Reading a thioredoxin surface through one nanobody's mutations

What are we trying to bind? The target is thioredoxin from Rubinisphaera brasiliensis, possibly shown here as a single domain of a longer protein. Thioredoxins are small redox proteins that work through a pair of cysteines in a Trp-Cys-Pro-Pro-Cys type of motif.

Target sequence: MAVKHANDSTFSQAVLQSNVPVLVDFHADWCPPCRMMDSTVNEIADELGPNADVVKVNVDDAQETAASYGIRSIPTFAVVHNGQVQTQLTGVVPKDQLLTELQRFTTM

Where does the binder sit? It covers the target's Trp30, Cys31, Pro32 and Pro33, with Met36 just beyond. Beside them lie the loop from Ile71 to Pro75, the stretch Thr90, Gly91 and Val92, and a polar edge with Val59, Asp60, Asp61 and Gln63. So the site is largely greasy, with exposed backbone and some acidic charge at one side.

The binder is a nanobody, numbered here sequentially along its chain.

Starting binder sequence: EVQLVESGGGQVETGGSLRLSCQASGSISLILKYAWFRQRPGKEREFVATIEVSDGSTTYGSSVKGRFTISRDNAKSTVYLQMNSLKPEDTAVYYCYADTYYYVSWGQGTQVTVSS

Modelled complex:
Amino acid sequence: MAVKHANDSTFSQAVLQSNVPVLVDFHADWCPPCRMMDSTVNEIADELGPNADVVKVNVDDAQETAASYGIRSIPTFAVVHNGQVQTQLTGVVPKDQLLTELQRFTTM
Amino acid sequence: EVQLVESGGGQVETGGSLRLSCQASGSISLILKYAWFRQRPGKEREFVATIEVSDGSTTYGSSVKGRFTISRDNAKSTVYLQMNSLKPEDTAVYYCYADTYYYVSWGQGTQVTVSS
Repeated sequence: MAVKHANDSTFSQAVLQSNVPVLVDFHADWCPPCRMMDSTVNEIADELGPNADVVKVNVDDAQETAASYGIRSIPTFAVVHNGQVQTQLTGVVPKDQLLTELQRFTTM
Repeated sequence: EVQLVESGGGQVETGGSLRLSCQASGSISLILKYAWFRQRPGKEREFVATIEVSDGSTTYGSSVKGRFTISRDNAKSTVYLQMNSLKPEDTAVYYCYADTYYYVSWGQGTQVTVSS
């Protein structure tokens, strides 16, 4: 599955109204540790297919959204299920940790 | 995690000076460099200045070079931005950034308003 992108105007539809759990990757182009995570989030999207979504949110294009979730550090990963943030992890994070958090909400 | 708090913003007339402060706390030993960015009304955030923790080397944006100086007080975990010869186009919210290997953090910002 392709990684999706959202901004302030599309975040609710892509993330909050999703019928599957969503891994949100808050990032920015100027953020080297964010780029270190790119292959990891792509692998997660491919492995989970239709059972979850991965949505990247550029904090420069989604300033209101980032502020509403208290994002003052990036990368930050949020697991959202049924419109609610379940987990929030900051920094370069192992793939297995992200998968474990996201899969708590997938239907096998 | 690193927390950053900016202060020292305010209103000043064209040609004036201000000194911004950024107090760092938390995991400050992880910080590799500090930076100042600013966001002018209706514009994208733009780079202002950096200072490397390891050797103190600095870099400046072209619009501020020669007028602004970034510095650091190691003992107080504080970064400063001395802003001289201020112009109305320097009006912006100024943000302190701290880069670590694992993440980048920034503060809440401080408003600088330069009146003509």

Its third loop, CDR3, does most of the work. In the starting model, the binder's Tyr97 and Val104 pack against Trp30, Tyr101 against Met36, and Tyr103 against Thr90 and Gly91. Ser105 and the framework residue Glu1 hydrogen-bond to Ser73. Trp106, just after the loop, covers Trp30 and the Ile71 to Ile74 stretch. Tyr102, Val104 and Trp106 also pair backbone to backbone with Val92, Ile74 and Arg72.

Nothing here is measured: the structures are computed models, and each verdict on binding comes from how good the modelled interface looks. At each step, one mutation is compared with the working design, which changes only when a mutation is carried forward.

We begin with the valine in CDR3 that touches Trp30 and Pro33. What is the binding consequence of V104T for thioredoxin?

Prediction: much reduced binding. The working design stays as it is. Val104 packs on the target's Trp30 and Pro33 and pairs through its backbone with Ile74. With threonine, the model finds no dependable placement, so there are no new contacts to read. Threonine is close to valine in size but more polar, which probably suits this greasy spot less well.

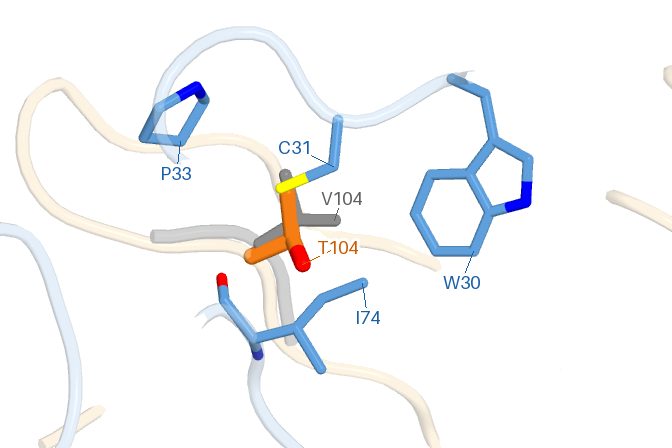
V104T in close-up, laid onto the earlier design's pose, with the old side chain gray, the new one orange and the target's Trp30, Cys31, Pro33 and Ile74 blue. Each close-up shows one of several predicted models, with close polar atoms joined by dashes; the text goes by what most predictions agree on, which may be fewer bonds.

Next door but one is Tyr102. Would Y102R be a gain or a loss for binding to the target?

Prediction: a loss, and a large one. The mutation is not kept. Tyr102 is held to the target's Val92 by a backbone-to-backbone hydrogen bond. The arginine version gives no trustworthy pose, so the contacts cannot tell us why it fails. Arginine does bring a positive charge and gives up an aromatic ring.

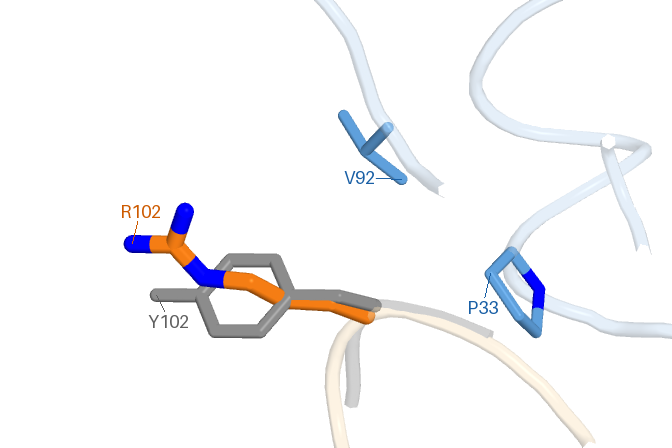
Y102R, laid onto the earlier design's pose, beside the target's Pro33 and Val92.

What if the replacement keeps a ring, though a smaller and more polar one? If we make Y102H, do we lose affinity?

Prediction: yes, affinity falls sharply. The working design is unchanged. Yet His102 keeps the same backbone hydrogen bond to the target's Val92 that Tyr102 makes. The listed contact survives while the design does far worse, so the contacts leave this result unexplained. Keeping a backbone bond is evidently not enough.

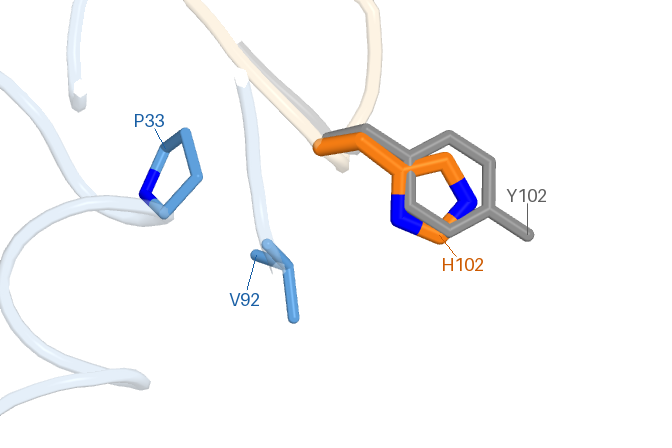
Y102H in close-up, with the target's Pro33 and Val92.

Now the tyrosine one place earlier, which lies on a methionine. True or false: compared with the working design, Y101E changes binding to the target very little?

Prediction: false; binding improves. Y101E is carried forward. Tyr101 packs on the target's Met36, whereas Glu101 only grazes Pro33 and Met36. On paper the binder gives up a contact, and yet it ranks better. The contacts do not show where the gain comes from, so we should not credit the glutamate with a new interaction.

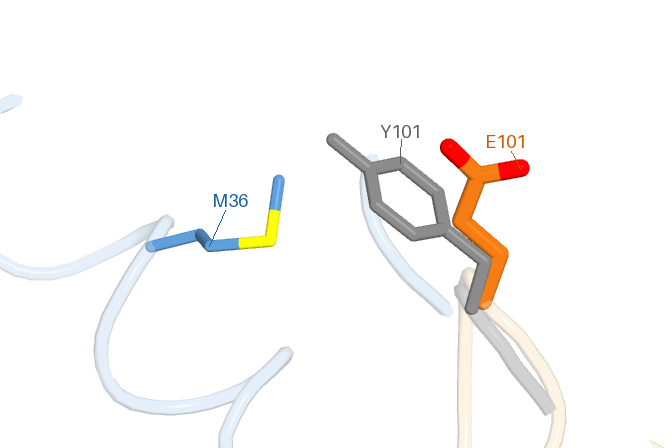
Y101E in close-up, with the target's Met36.

At the start of the loop, Tyr97 leans on the target's Trp30. We are deciding which designs to keep, so should the Y97L variant bind the target worse than the working design?

Prediction: no, it should bind better. Y97L is carried forward and joins Y101E. Leu97 still packs on Trp30, and Val104 now reaches the target's Cys31 as well. Leucine is greasy like the surface it meets, but smaller than tyrosine and without the hydroxyl. The likely benefit is that it covers the tryptophan while leaving its neighbor better placed.

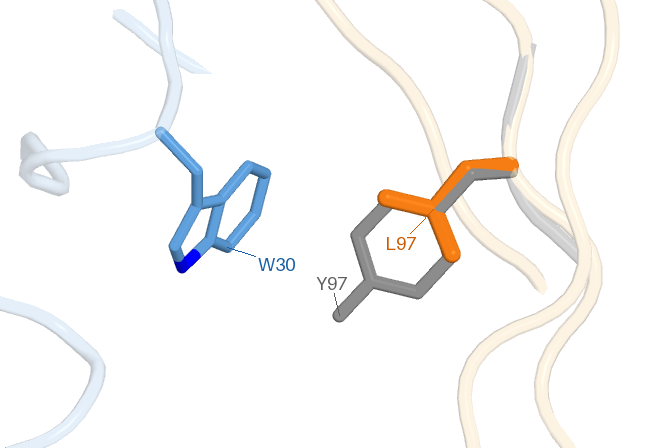
Y97L in close-up, with the target's Trp30.

Back to position 102, where Tyr102 now packs on the target's Val92 besides pairing with its backbone. Does binding to the target get worse or better with Y102W?

Prediction: most likely neither. The working design keeps its tyrosine. Trp102 makes the same two contacts with Val92, the backbone hydrogen bond and the packing. One large aromatic side chain seems able to stand in for another here.

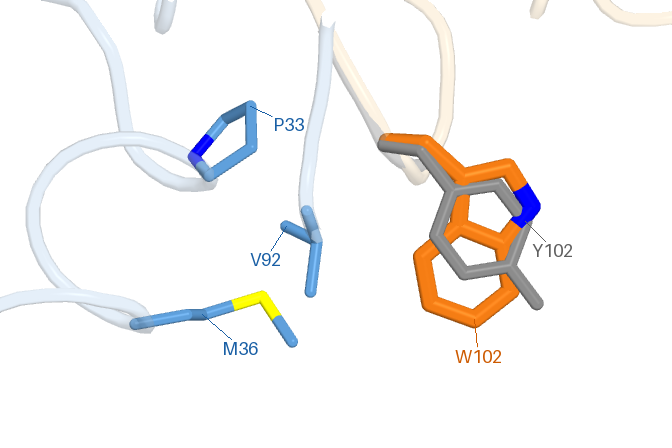
Y102W in close-up, with the target's Pro33, Met36 and Val92.

Arginine at this position can be asked about again, since the loop around it now carries Y101E and Y97L. What is the binding consequence of Y102R this time?

Prediction: reduced binding, and the mutation is left out. This time there is a pose to read. Arg102 keeps the backbone pairing with the target's Val92, and its side chain hydrogen-bonds to the backbone of Thr90 and Val92. The binder's Phe37 also comes to rest on Trp30. What disappears is the tyrosine's packing on Val92, and the new polar contacts probably do not make up for it.

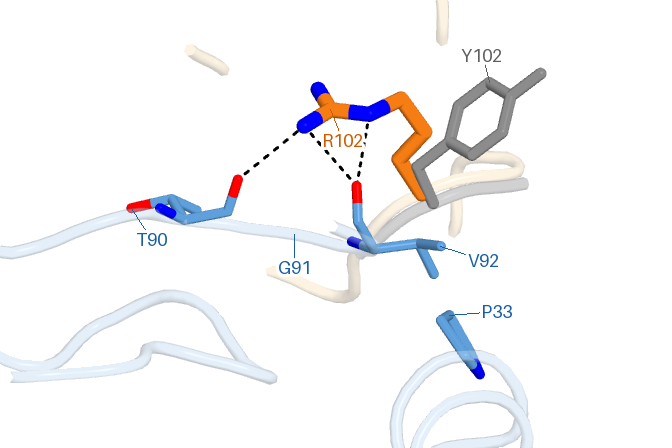
Y102R in the updated design, with the target's Pro33, Thr90, Gly91 and Val92.

Leu97 sits on a tryptophan, so an aromatic partner sounds tempting. Would L97F be a gain or a loss for binding to the target?

Prediction: a loss, and a large one. Leucine stays. Phe97 does pack on the target's Trp30, just as Leu97 does, but Val104 no longer packs on Cys31. Phenylalanine is as greasy as leucine but bulkier, so size may be the trouble.

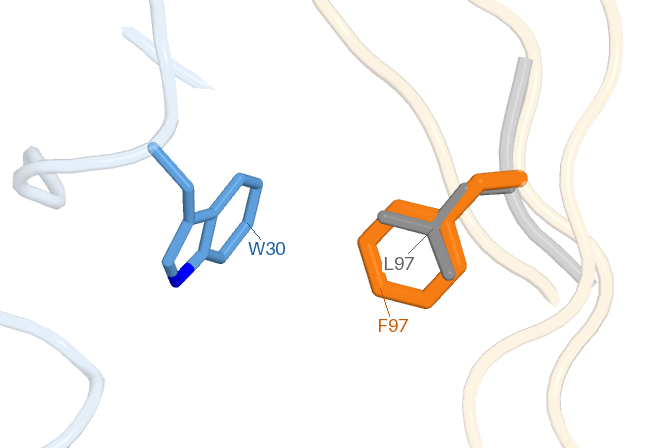
L97F in close-up, with the target's Trp30.

Consider Tyr103, which lies over the target's Thr90 and Gly91. If we make Y103N, do we lose affinity?

Prediction: yes, affinity drops a great deal, and the working design keeps Tyr103. Asn103 gains a hydrogen bond to the target's Ser73 but loses the packing on Thr90 and Gly91. Elsewhere, Glu1 loses its hydrogen bond to Ser73 and Val104 its packing on Pro33. A small polar side chain probably cannot replace the broad surface of tyrosine.

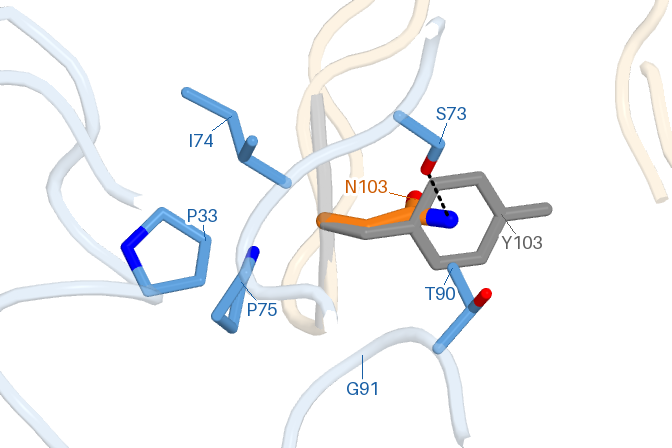
Y103N in close-up, with the target's Pro33, Ser73, Ile74, Pro75, Thr90 and Gly91.

Asp99 has no steady contact with the target. True or false: compared with the working design, D99F changes binding to the target very little?

Prediction: false; binding improves. D99F is carried forward alongside Y101E and Y97L. Phe99 packs on the target's Pro32, where the aspartate had nothing to hold, and the framework's Phe37 now packs on Trp30. Replacing a charged side chain with a greasy aromatic one plausibly suits this proline.

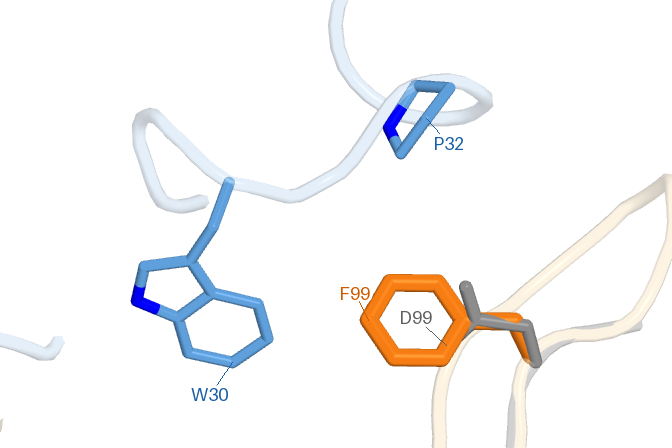
D99F in close-up, with the target's Trp30 and Pro32.

In the updated design Tyr103 packs on the target's Thr90. Should the Y103K variant bind the target worse than the working design?

Prediction: yes, far worse, so lysine is not adopted. No reliable pose emerges, which means the new contacts cannot be described. Lysine is long enough to reach but carries a charge and has no ring, and that may be a poor exchange for tyrosine's packing.

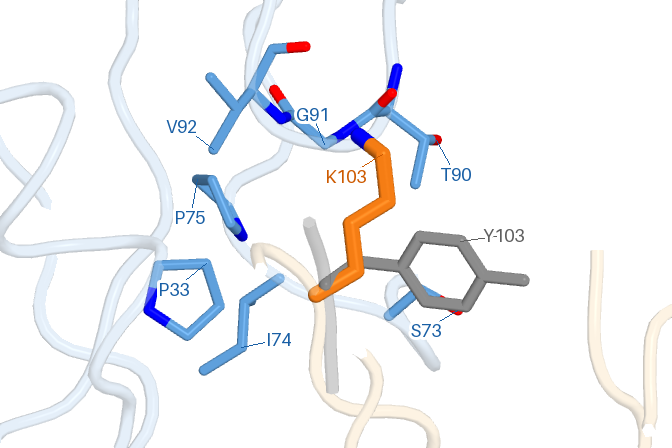
Y103K, laid onto the earlier design's pose, near the target's Pro33, Ser73, Ile74, Pro75, Thr90, Gly91 and Val92.

Val104 now touches the target's Trp30, Cys31 and Pro33, and still pairs with Ile74. Does binding get worse or better with V104P?

Prediction: worse, most likely, and by a wide margin. Valine remains. The model again fails to settle on a believable placement. Proline is greasy enough, but its backbone is more rigid and less able to hydrogen-bond than valine's. That could cost the pairing with Ile74, though without a pose this stays an inference.

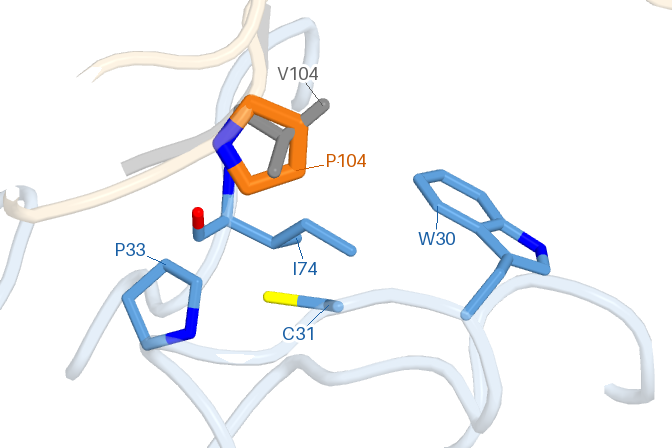
V104P, laid onto the earlier design's pose, with the target's Trp30, Cys31, Pro33 and Ile74.

Ser105 hydrogen-bonds to the target's Ser73. What is the binding consequence of S105T, which adds little more than a methyl group?

Prediction: essentially unaltered binding, so the serine is kept. Thr105 holds the bond to Ser73, packs on that residue too, and hydrogen-bonds to the backbone of Arg72. Against this, Glu1 loses its own bond to Ser73 and Tyr103 its packing on Thr90. The gains and losses may roughly cancel.

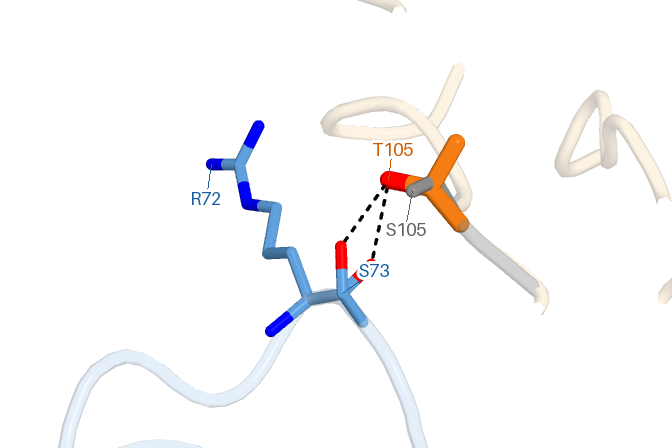
S105T in close-up, with the target's Arg72 and Ser73.

Tyrosine was the original residue at position 97. Now that the loop has changed around it, would L97Y be a gain or a loss for binding to the target?

Prediction: a loss, of plain size. Leu97 stays in the working design. Tyr97 packs on the target's Trp30 again, but Phe37 lets go of that tryptophan and Arg45 loses its salt bridge with Asp60. As with phenylalanine, the direct contact is there and the surroundings suffer, which again fits a side chain that is too bulky.

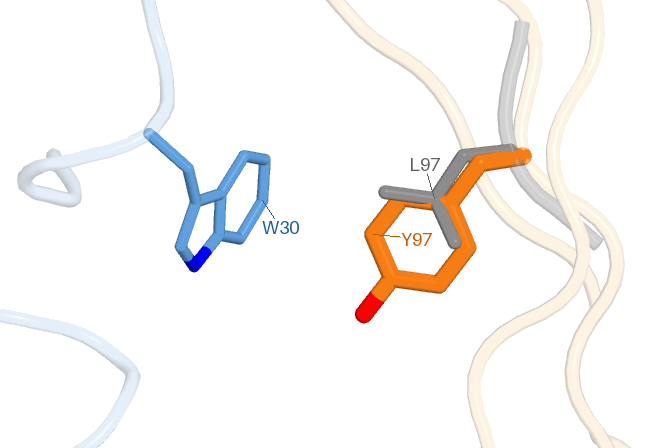
L97Y in close-up, with the target's Trp30.

How large a side chain can position 105 take? If we make S105Y, do we lose affinity?

Prediction: yes, affinity falls heavily, and the mutation is dropped. Tyr105 packs on the target's Arg72 and Ser73 but gives up the hydrogen bond to Ser73. Glu1 and Tyr103 lose the same contacts as with threonine, which came out level, so those losses alone are unlikely to be the cause. The bulk of tyrosine and the missing bond are likelier reasons.

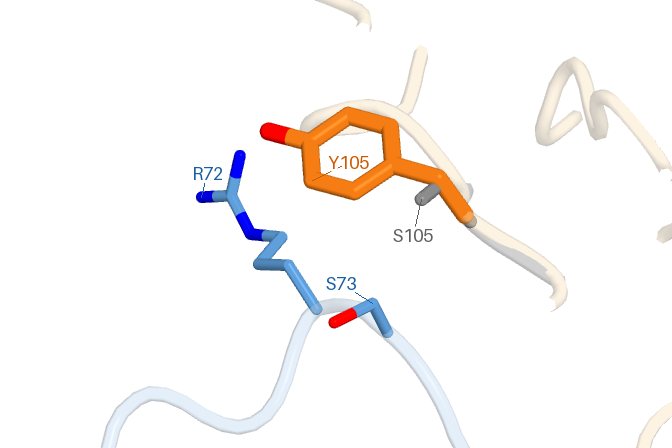
S105Y in close-up, with the target's Arg72 and Ser73.

Arginine is longer than lysine and carries a broader charged group. True or false: compared with the working design, Y103R changes binding to the target very little?

Prediction: false; binding deteriorates badly. Tyr103 is retained. As with lysine, no dependable pose is found, so all we know of the contacts is what tyrosine had, its packing on the target's Thr90. A positive charge in place of an aromatic ring again looks unsuitable.

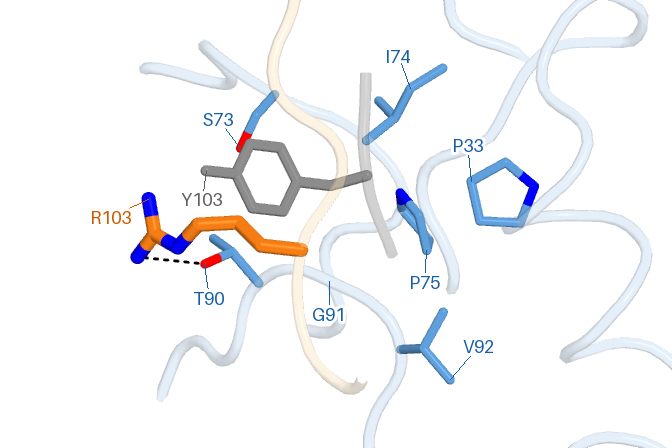
Y103R in close-up, with the target's Pro33, Ser73, Ile74, Pro75, Thr90, Gly91 and Val92.

Thr100 comes only marginally near the target's Pro33. Should the T100I variant, greasier at that point, bind the target worse than the working design?

Prediction: yes, worse than the working design, which keeps its threonine. Ile100 makes the same marginal approach to Pro33, and Tyr102 even gains packing on Met36. Nothing in these contacts accounts for the decline.

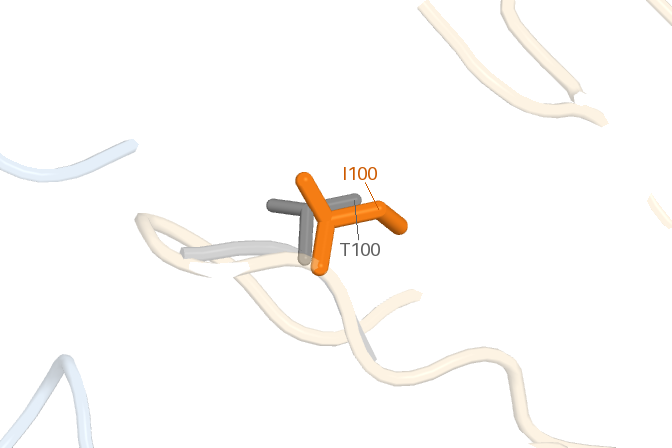
T100I in close-up, where no target residue is near enough to be drawn.

Phe99 rests on the target's Pro32. Does binding to the target get worse or better with F99Y, which keeps the ring and adds a hydroxyl?

Prediction: most likely neither, and phenylalanine stays. Tyr99 still packs on Pro32 and adds a hydrogen bond to the backbone of Trp30. The extra bond brings no visible advantage, so the shared aromatic packing is probably what matters here.

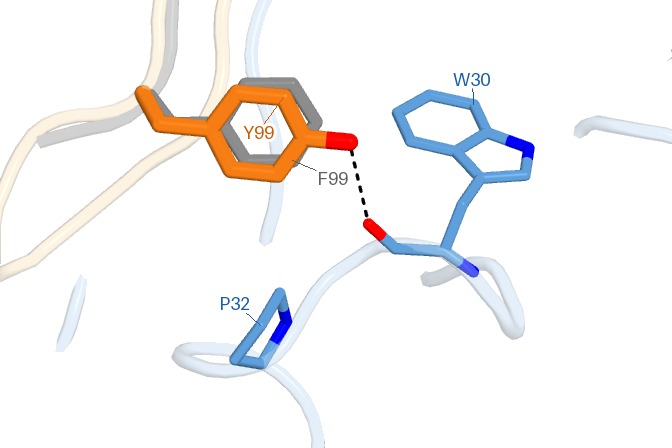
F99Y in close-up, with the target's Trp30 and Pro32.

Finally, does the negative charge at position 101 matter? What is the binding consequence of E101K, which reverses it?

Prediction: about the same binding, so glutamate remains. Lys101, like Glu101, only skims the target's Pro33 and Met36. A side chain with so little contact can probably change its charge at small cost.

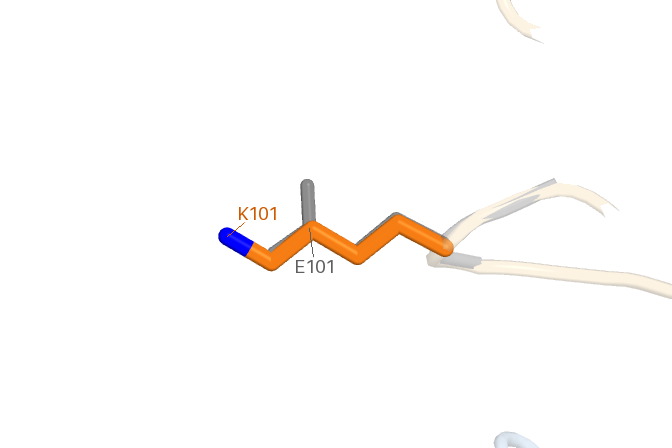
E101K in close-up, where no target residue is near enough to be drawn.

Which design do we end with? It is the start plus Y97L + D99F + Y101E, and it is predicted to bind far better than the start.

Final binder sequence: EVQLVESGGGQVETGGSLRLSCQASGSISLILKYAWFRQRPGKEREFVATIEVSDGSTTYGSSVKGRFTISRDNAKSTVYLQMNSLKPEDTAVYYCLAFTEYYVSWGQGTQVTVSS

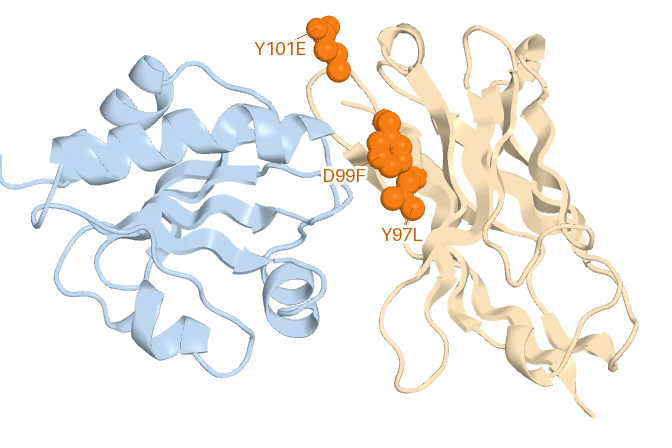
The whole final complex, with the target pale blue, the binder pale orange and the side chains that differ from the start as orange spheres.

So what does this thioredoxin surface want from a binder? The predictions favor a greasy CDR3 fitted closely around Trp30 and the prolines. Position 97 does best with leucine on Trp30; phenylalanine and tyrosine touch the same tryptophan but rank lower. Position 99 favors an aromatic ring on Pro32, phenylalanine or tyrosine alike, over aspartate. Position 104 favors valine, since neither the more polar threonine nor the rigid proline is tolerated.

Positions 102 and 103 call for large aromatic side chains. Tryptophan matches tyrosine at 102, while histidine and arginine fall behind. At 103, asparagine, lysine and arginine all do far worse than tyrosine. Position 105 wants a small side chain with a hydroxyl near Ser73: serine and threonine are level, and tyrosine is much worse.

Some lessons are less certain. At 101 either charge is preferred to tyrosine, and at 100 threonine is preferred to isoleucine, but the contacts explain neither. Around the loop, the final model has Trp106 covering Trp30 and the Ile71 to Ile74 stretch, Phe37 on Trp30, Glu1 bonded to Ser73, Gln39 to Gln63, and Arg45 paired with Asp60. These look worth keeping, although none was mutated. Glu44 lies close to Asp61, a meeting of like charges that may be worth testing.

What should a designer avoid? The predictions speak against bulk at 97 and 105, charge at 102 and 103, and any trade of greasy packing for a new hydrogen bond without checking the neighbors. Whether any of these designs truly binds remains to be tested in the laboratory.